# Side-chain changes in a nanobody directed at a bacterial carrier domain

A glutamate projects from a helix in the middle of the site, with leucines and an alanine beside it and aspartates further along. This acidic, partly apolar surface and its adjoining loop belong to the target, a carrier domain-containing protein from a Gemmatimonadota bacterium. The binder was a nanobody of 121 residues. All structures and outcomes described here were computed, and no affinity was measured.

Target sequence: MERSELLKLALETLADYDTMMPSGPPDTLDEATVLFGPEGVFDSIGLVSFIAELEEAVNDEARAEITIADERALSAEKSPFRSLGALVDHVADRLGDG

Starting nanobody sequence: DVQLQESGGGSVQAGGSLTLSCTASGLFSRKYIMGWYRQAPGKERELIATIDYEGSTNYKDSVQGRFIITRDNTGDNTKSTVTLQMNRLKPEDTAVYYCNTEHKYIRTETWGQGTRVTVSS

This is the structural model for those sequences.
Amino acid sequence: MERSELLKLALETLADYDTMMPSGPPDTLDEATVLFGPEGVFDSIGLVSFIAELEEAVNDEARAEITIADERALSAEKSPFRSLGALVDHVADRLGDG
Amino acid sequence: DVQLQESGGGSVQAGGSLTLSCTASGLFSRKYIMGWYRQAPGKERELIATIDYEGSTNYKDSVQGRFIITRDNTGDNTKSTVTLQMNRLKPEDTAVYYCNTEHKYIRTETWGQGTRVTVSS
Repeated sequence: MERSELLKLALETLADYDTMMPSGPPDTLDEATVLFGPEGVFDSIGLVSFIAELEEAVNDEARAEITIADERALSAEKSPFRSLGALVDHVADRLGDG
Repeated sequence: DVQLQESGGGSVQAGGSLTLSCTASGLFSRKYIMGWYRQAPGKERELIATIDYEGSTNYKDSVQGRFIITRDNTGDNTKSTVTLQMNRLKPEDTAVYYCNTEHKYIRTETWGQGTRVTVSS
């Protein structure tokens, strides 16, 4: 998948989780949207649910079998969950491994 | 990207009916709002009707009660077909009709190429 296609899929998946955002969704979602932590749209439950759904959607669309939250993600110097753009970059890297 | 395929235009006598159809593909979200705009010669493009994924509709006052927008979504949410049933057509309804999608939060829009509707007196 091209990065632009992956970003579109990730944004659209994120948008469907608006009801799991404790403070409600911002007016606009884009790749700068903070996912978790201060200013993040999700608490831990929302983040885990979103990651699971995104993983399924990406694997279906790309006919892949990646894991988004693996040891490599957990040990990364910068969290891939700091923004949607960072998460998309992480997912693109996982798809490249395959 | 979202892609739109429109159909259903044509010519009809005043008082008649036409149905327009628009199929959007490449959706991965339930937050796309779909709708119809129209543009008569020499006038600005105007919003006629919208429908969200759950079927909630809004209509311009001048078509309320005459036009009916409906939406059929595929089970996997990758395609949606919107239908505009236009009843009791008037010469003033003559225009090019454009299907539109807009994502509620991402704000991207996609436009159809337009479908001509002509209503003769």

Residues are numbered sequentially along each chain, not by an antibody scheme. In the starting model, the nanobody's CDR1 loop lay against the target helix around the central Glu12, while CDR3 reached from that helix to the target loop spanning Pro25 to Leu29. A script chose the changes, making each variant from the best design so far.

## Tyr105 to Phe and Ile106 to Leu

Changing Tyr105 to Phe and Ile106 to Leu, both in CDR3, made predicted binding drop sharply. Tyr105 had rested against the target's Ala15, Asp18, Pro25 and Leu29, hydrogen bonding to Asp18 and pairing its backbone with that of Leu29. Ile106 had lain against the target's Leu11 and Glu12. The variant had no reliable bound arrangement. Either the missing hydroxyl or the shifted branch point could have been responsible, and neither change was kept.

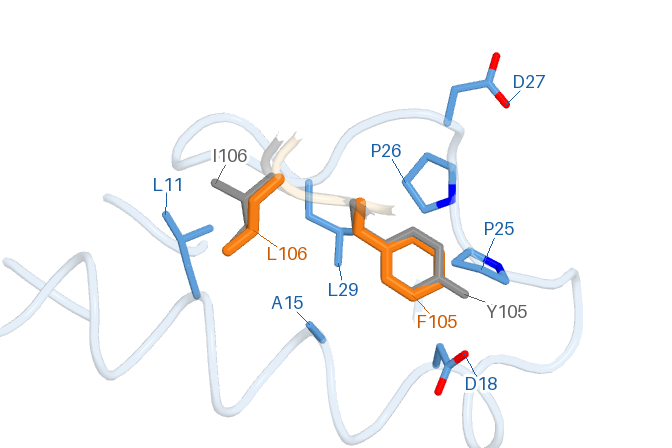
Tyr105 to Phe and Ile106 to Leu near the target's Leu11, Ala15, Asp18 and Leu29, with old side chains in gray, new ones in orange and target residues in blue. Each close-up shows one of several predicted models, with close polar atoms joined by dashes; the discussion ignores those that don't recur across predictions.

## Gly26 to His and His103 to Arg

Introducing Gly26 to His in CDR1 and His103 to Arg in CDR3 greatly lowered the predicted affinity. Gly26 had made a backbone hydrogen bond to the target's Lys8, and His103 had only grazed its Glu12 and Ala15. The variant could not be placed with confidence. Arginine might seem suited to an acidic helix, but its length, or the loss of glycine's backbone freedom, may have outweighed any attraction.

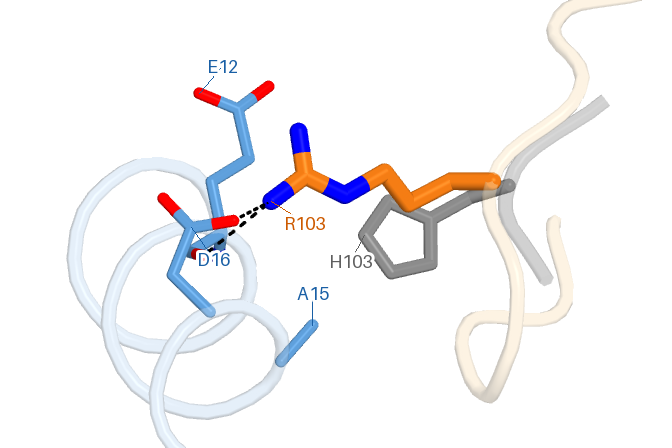
His103 to Arg beside the target's Glu12, Ala15 and Asp16.

## Phe28 to His

In the Phe28 to His variant, the modelled association was stronger than in the starting design. The CDR1 phenylalanine had touched the target's Leu9, Glu12 and Glu61, with a backbone hydrogen bond to Glu12, whereas histidine only rested against Glu12. The contacts therefore did not explain the gain, although a smaller, polar ring may be more comfortable between glutamates. His28 was carried forward.

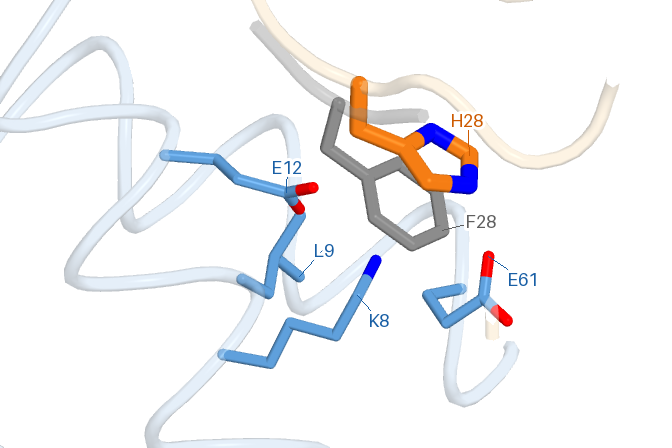
Phe28 to His among the target's Lys8, Leu9, Glu12 and Glu61.

## Tyr105 to Thr

When Tyr105 was changed to Thr, predicted binding dropped. Threonine still touched the target's Ala15 but gave up Asp18, Pro25 and Leu29, including the backbone pairing. Elsewhere, the binder's Ile106 left Glu12, its His28 gained a hydrogen bond to Glu61, and its Asp1 came near the target's like-charged Glu5. Threonine was probably too short to bridge helix and loop, and tyrosine was retained.

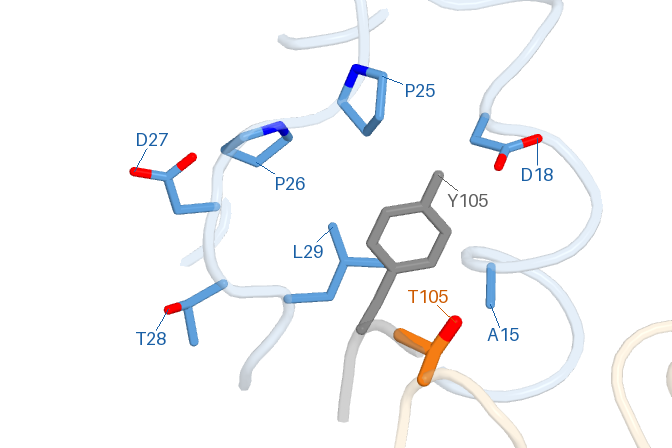
Tyr105 to Thr between the target's Ala15 and Asp18 and its Pro25 to Leu29 loop.

## Ser29 to Arg

Introducing Ser29 to Arg in CDR1 greatly reduced the computed affinity. Serine had sat against the target's Glu12 while hydrogen bonding to its Asp16, and with arginine no dependable complex emerged. The charge was complementary to both neighbours, which suggested that the difficulty was a lack of room.

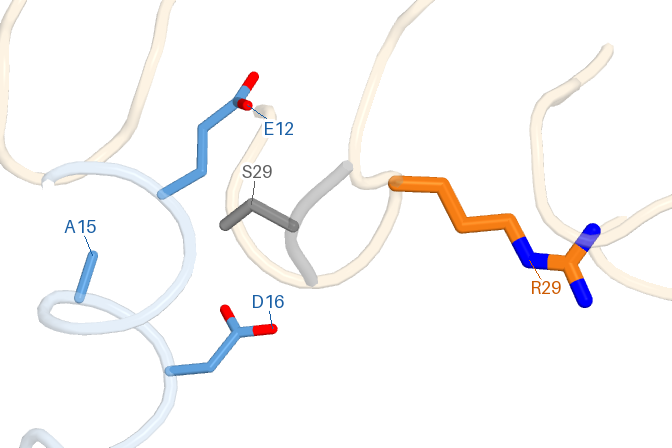
Ser29 to Arg, laid onto the earlier design's pose, beside the target's Glu12, Ala15 and Asp16.

## Ser29 to Lys and His103 to Leu

In the variant combining Ser29 to Lys with His103 to Leu, predicted binding was far weaker than in the best design so far. Lysine replaced the small hydrogen-bonding partner of the target's Asp16, and leucine a histidine that just brushed its Ala15. The position of the nanobody became uncertain. Lysine may have crowded the helix as arginine appeared to, but the effect of Leu103 could not be separated.

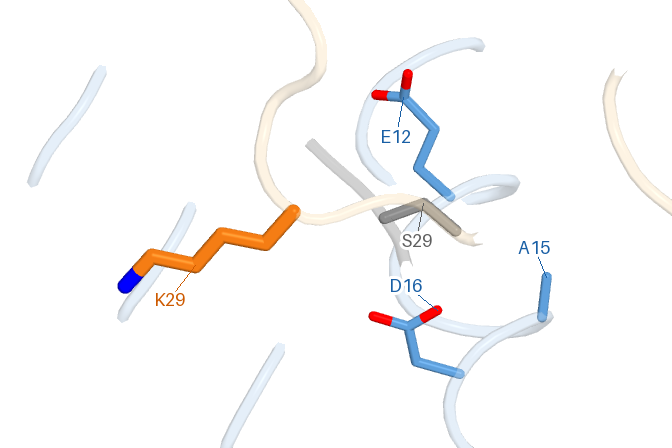
Ser29 to Lys, laid onto the earlier design's pose, near the target's Glu12, Ala15 and Asp16.

## Tyr32 to Gln

With Tyr32 changed to Gln in CDR1, modelled binding fell steeply. Tyrosine had both leaned on the target's Glu12 and hydrogen bonded to it, while glutamine made no lasting contact. The binder's Ser29 also lost its hold on Glu12, and its Arg30 lost both packing and a backbone hydrogen bond at Asp16. The rigid ring therefore seemed to help seat the surrounding loop.

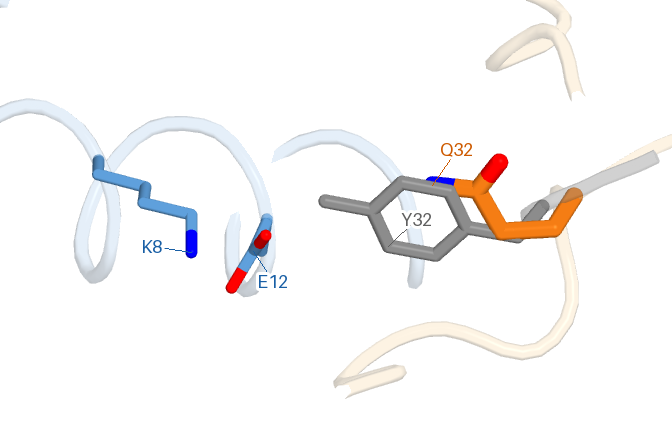
Tyr32 to Gln near the target's Lys8 and Glu12.

## His28 to Asn and Tyr105 to Lys

Introducing His28 to Asn together with Tyr105 to Lys lowered the predicted affinity markedly. The changes removed a ring lying on the target's Glu12 and another spanning its Ala15, Asp18, Pro25 and Leu29, and no trustworthy binding geometry remained. Lysine could in principle pair with Asp18, but its charge may have suited the apolar neighbours poorly. Asparagine's share in the loss was unresolved.

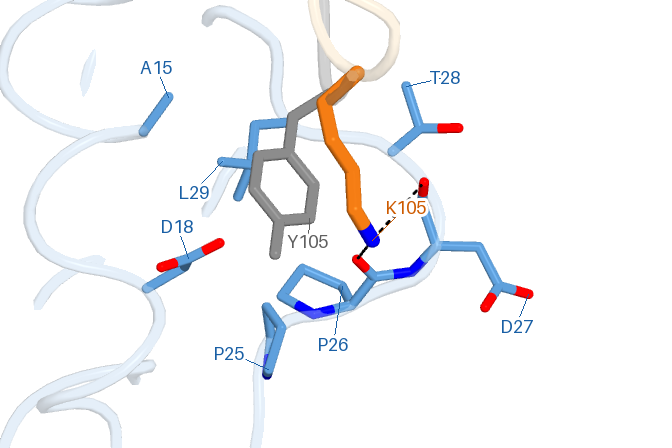
Tyr105 to Lys near the target's Ala15, Asp18, Pro25 and Leu29.

## Ser29 to Tyr and Lys31 to Arg

In the variant carrying Ser29 to Tyr and Lys31 to Arg, the computed association was much weaker. Lys31, in CDR1, had lain across the target's Ala15 and formed a salt bridge with its Asp18. The altered nanobody found no convincing position. Since arginine preserved the charge, the bulky ring replacing serine beside the target's Glu12 and Asp16 was the likelier cause, though this was not isolated.

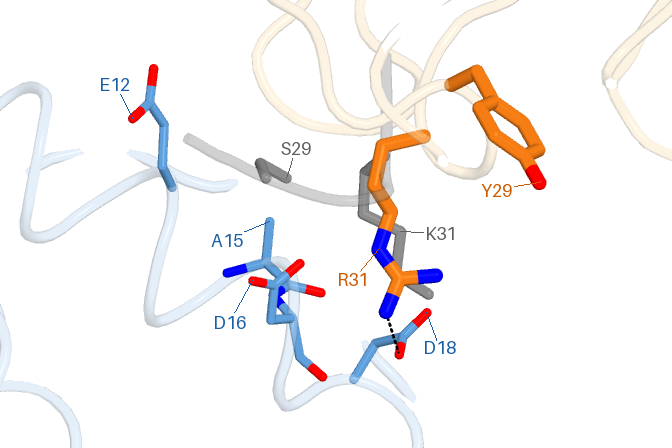
Ser29 to Tyr and Lys31 to Arg along the target's Glu12, Ala15, Asp16 and Asp18.

## Ser29 to Lys and Ile106 to Phe

Changing Ser29 to Lys and Ile106 to Phe caused a large drop in predicted binding. Serine's hydrogen bond to the target's Asp16 and isoleucine's fit against its Leu11 and Glu12 gave way to a poorly defined complex. Both replacements added bulk close to the helix, so either could have obstructed it.

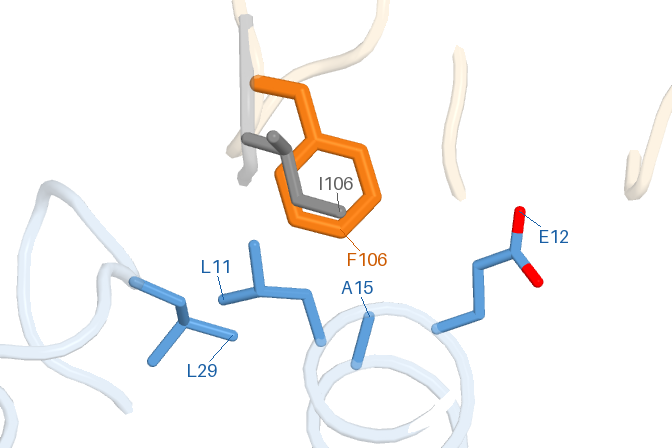
Ile106 to Phe beside the target's Leu11, Glu12, Ala15 and Leu29.

## Thr108 to Ser

Introducing Thr108 to Ser in CDR3 raised the predicted affinity. Neither residue made a persistent contact with the target, so the interface offered no explanation. Removing a methyl group may have let the loop settle differently. Ser108 joined His28 in the best design so far.

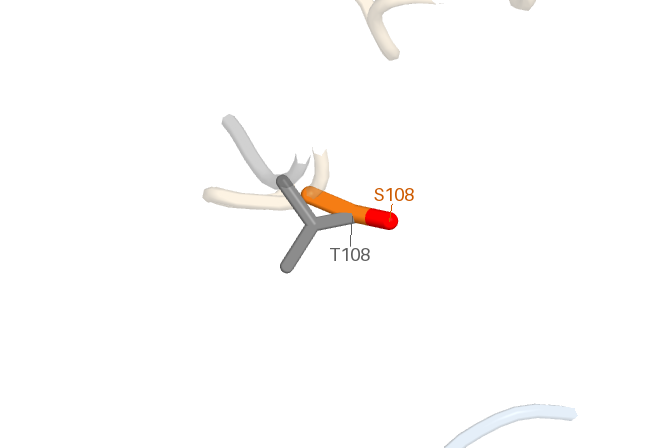
Thr108 to Ser, with no target residue close enough to be drawn.

## Tyr32 to Arg

In the Tyr32 to Arg variant, modelled binding was far weaker than in the best design so far. Arginine might have formed a salt bridge with the target's Glu12 in place of tyrosine's hydrogen bond and packing, but no credible complex was obtained. As with glutamine, a flexible polar chain apparently could not substitute for the ring.

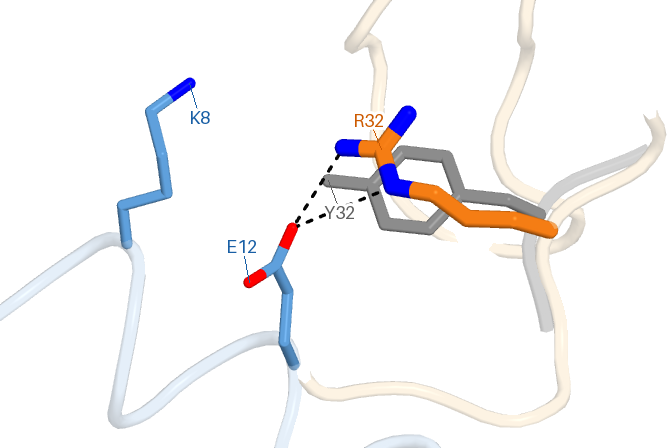
Tyr32 to Arg beside the target's Lys8 and Glu12.

## His103 to Leu and Tyr105 to Leu

When His103 and Tyr105 were both changed to Leu, predicted binding rose. Leu103 settled against the target's Ala15, which histidine had only skimmed. Leu105 gave up Asp18 but kept Ala15, Pro25 and Leu29, including the backbone pairing, and added Thr28. Elsewhere, the binder's Ile106 reached Leu29, its Lys31 touched Asp16, and its His28 regained the backbone hydrogen bond to Glu12, while Gly26 lost its bond to Lys8.

Closer apolar packing probably accounted for the gain, although neither leucine could be credited alone. The result also showed that the hydrogen bond from tyrosine to the target's Asp18 was dispensable in this setting. Both changes were carried forward.

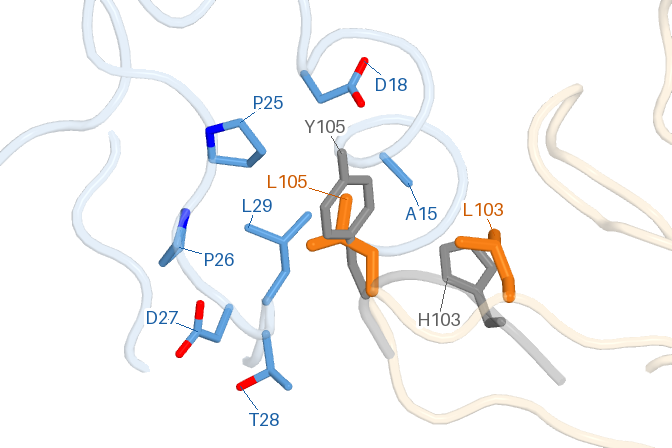
His103 to Leu and Tyr105 to Leu near the target's Ala15, Asp18, Pro25, Thr28 and Leu29.

## Ser29 to Asn and Ile106 to Ala

Introducing Ser29 to Asn and Ile106 to Ala severely lowered the computed affinity. Isoleucine had by then been covering the target's Leu11, Glu12 and Leu29, and the variant could not be positioned reliably. Alanine may have left that surface unfilled, while asparagine may have been too large for serine's place beside the target's Asp16.

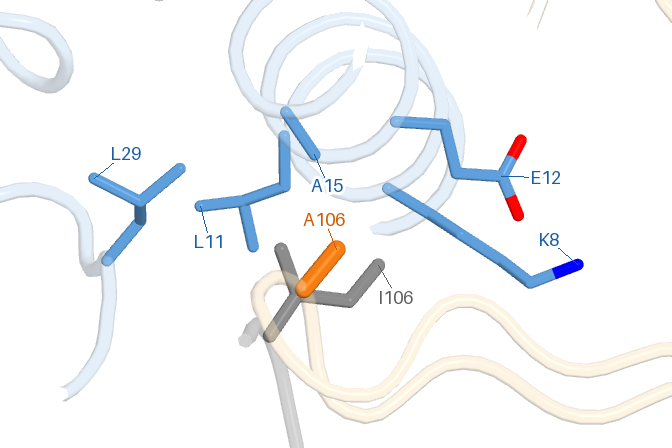
Ile106 to Ala near the target's Leu11, Glu12, Ala15 and Leu29.

## Tyr32 to Phe and Ile106 to Lys

In the variant with Tyr32 to Phe and Ile106 to Lys, the predicted association was much weaker than in the best design so far. Phenylalanine lacked the hydroxyl for bonding to the target's Glu12, and lysine brought a charge to the position facing its Leu11 and Leu29. No well-defined complex resulted, and either change was a plausible cause.

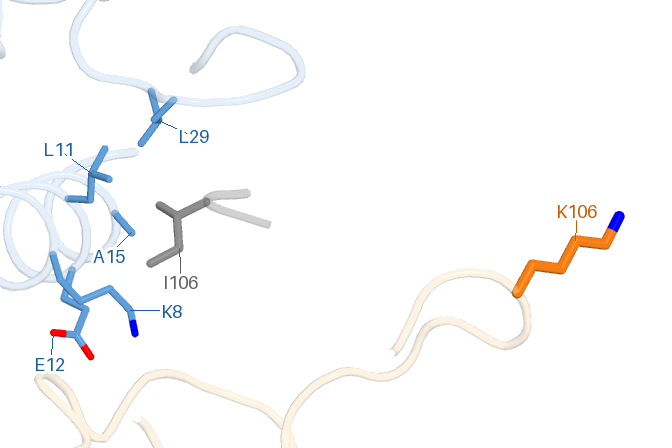
Ile106 to Lys, laid onto the earlier design's pose, near the target's Leu11, Glu12 and Leu29.

## Ser29 to Thr

With Ser29 changed to Thr, modelled binding declined. Threonine preserved the contact with the target's Glu12 and the hydrogen bond to its Asp16. However, the binder's Arg30 lost its backbone bond to Asp16, Leu103 left Ala15, and Leu105 left Pro25. Even one added methyl group seemed to displace the nanobody, and serine was retained.

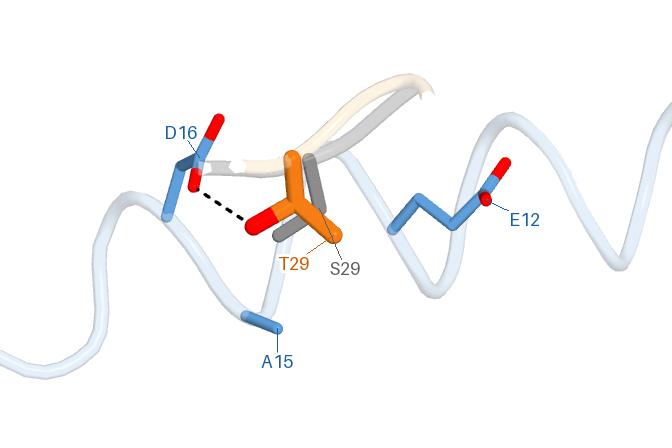
Ser29 to Thr beside the target's Glu12, Ala15 and Asp16.

## The resulting design

The best design overall carried Phe28 to His, His103 to Leu, Tyr105 to Leu and Thr108 to Ser. It was predicted to bind far better than the starting nanobody, with a confidently modelled interface.

Final nanobody sequence: DVQLQESGGGSVQAGGSLTLSCTASGLHSRKYIMGWYRQAPGKERELIATIDYEGSTNYKDSVQGRFIITRDNTGDNTKSTVTLQMNRLKPEDTAVYYCNTELKLIRSETWGQGTRVTVSS

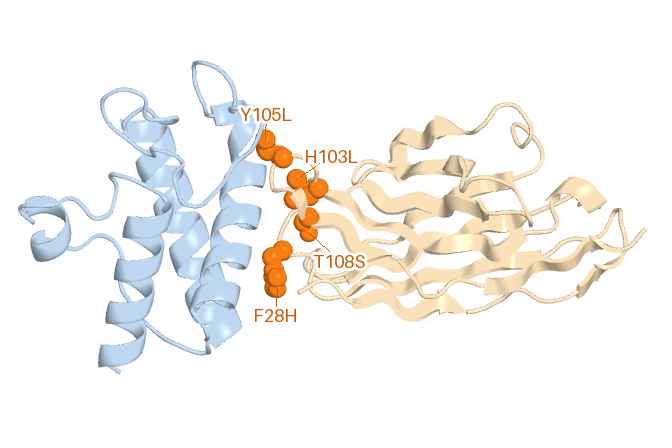
The whole final complex, with the target in pale blue, the binder in pale orange and the side chains that differ from the start as orange spheres.

## What the target asks of a binder

Along the acidic helix, the predictions favored a closely fitted, polar CDR1. The binder's His28 lay on Leu9 and Glu12, its Tyr32 offered Glu12 a ring and a hydroxyl, and its small Ser29 hydrogen bonded to Asp16. The binder's Arg30 and Lys31 supplied positive charge to Asp16 and Asp18, respectively.

Between helix and loop, the predictions favored medium-sized aliphatic side chains in CDR3. The binder's Leu103 covered Ala15, its Leu105 reached from Ala15 to Pro25, Thr28 and Leu29 with backbone pairing to Leu29, and its Ile106 lay over Leu11, Glu12 and Leu29. The binder's Arg107 rested on Thr28, and serine was preferred at 108 without touching the target.

The predictions argued against anything larger than serine at binder position 29, flexible replacements for Tyr32, and a residue as short as threonine at 105. Every variant that altered Ile106 also fared poorly, though always with a second change. Despite the target's acidity, no variant that introduced a lysine or arginine improved predicted binding, which suggested that fit mattered more than added charge.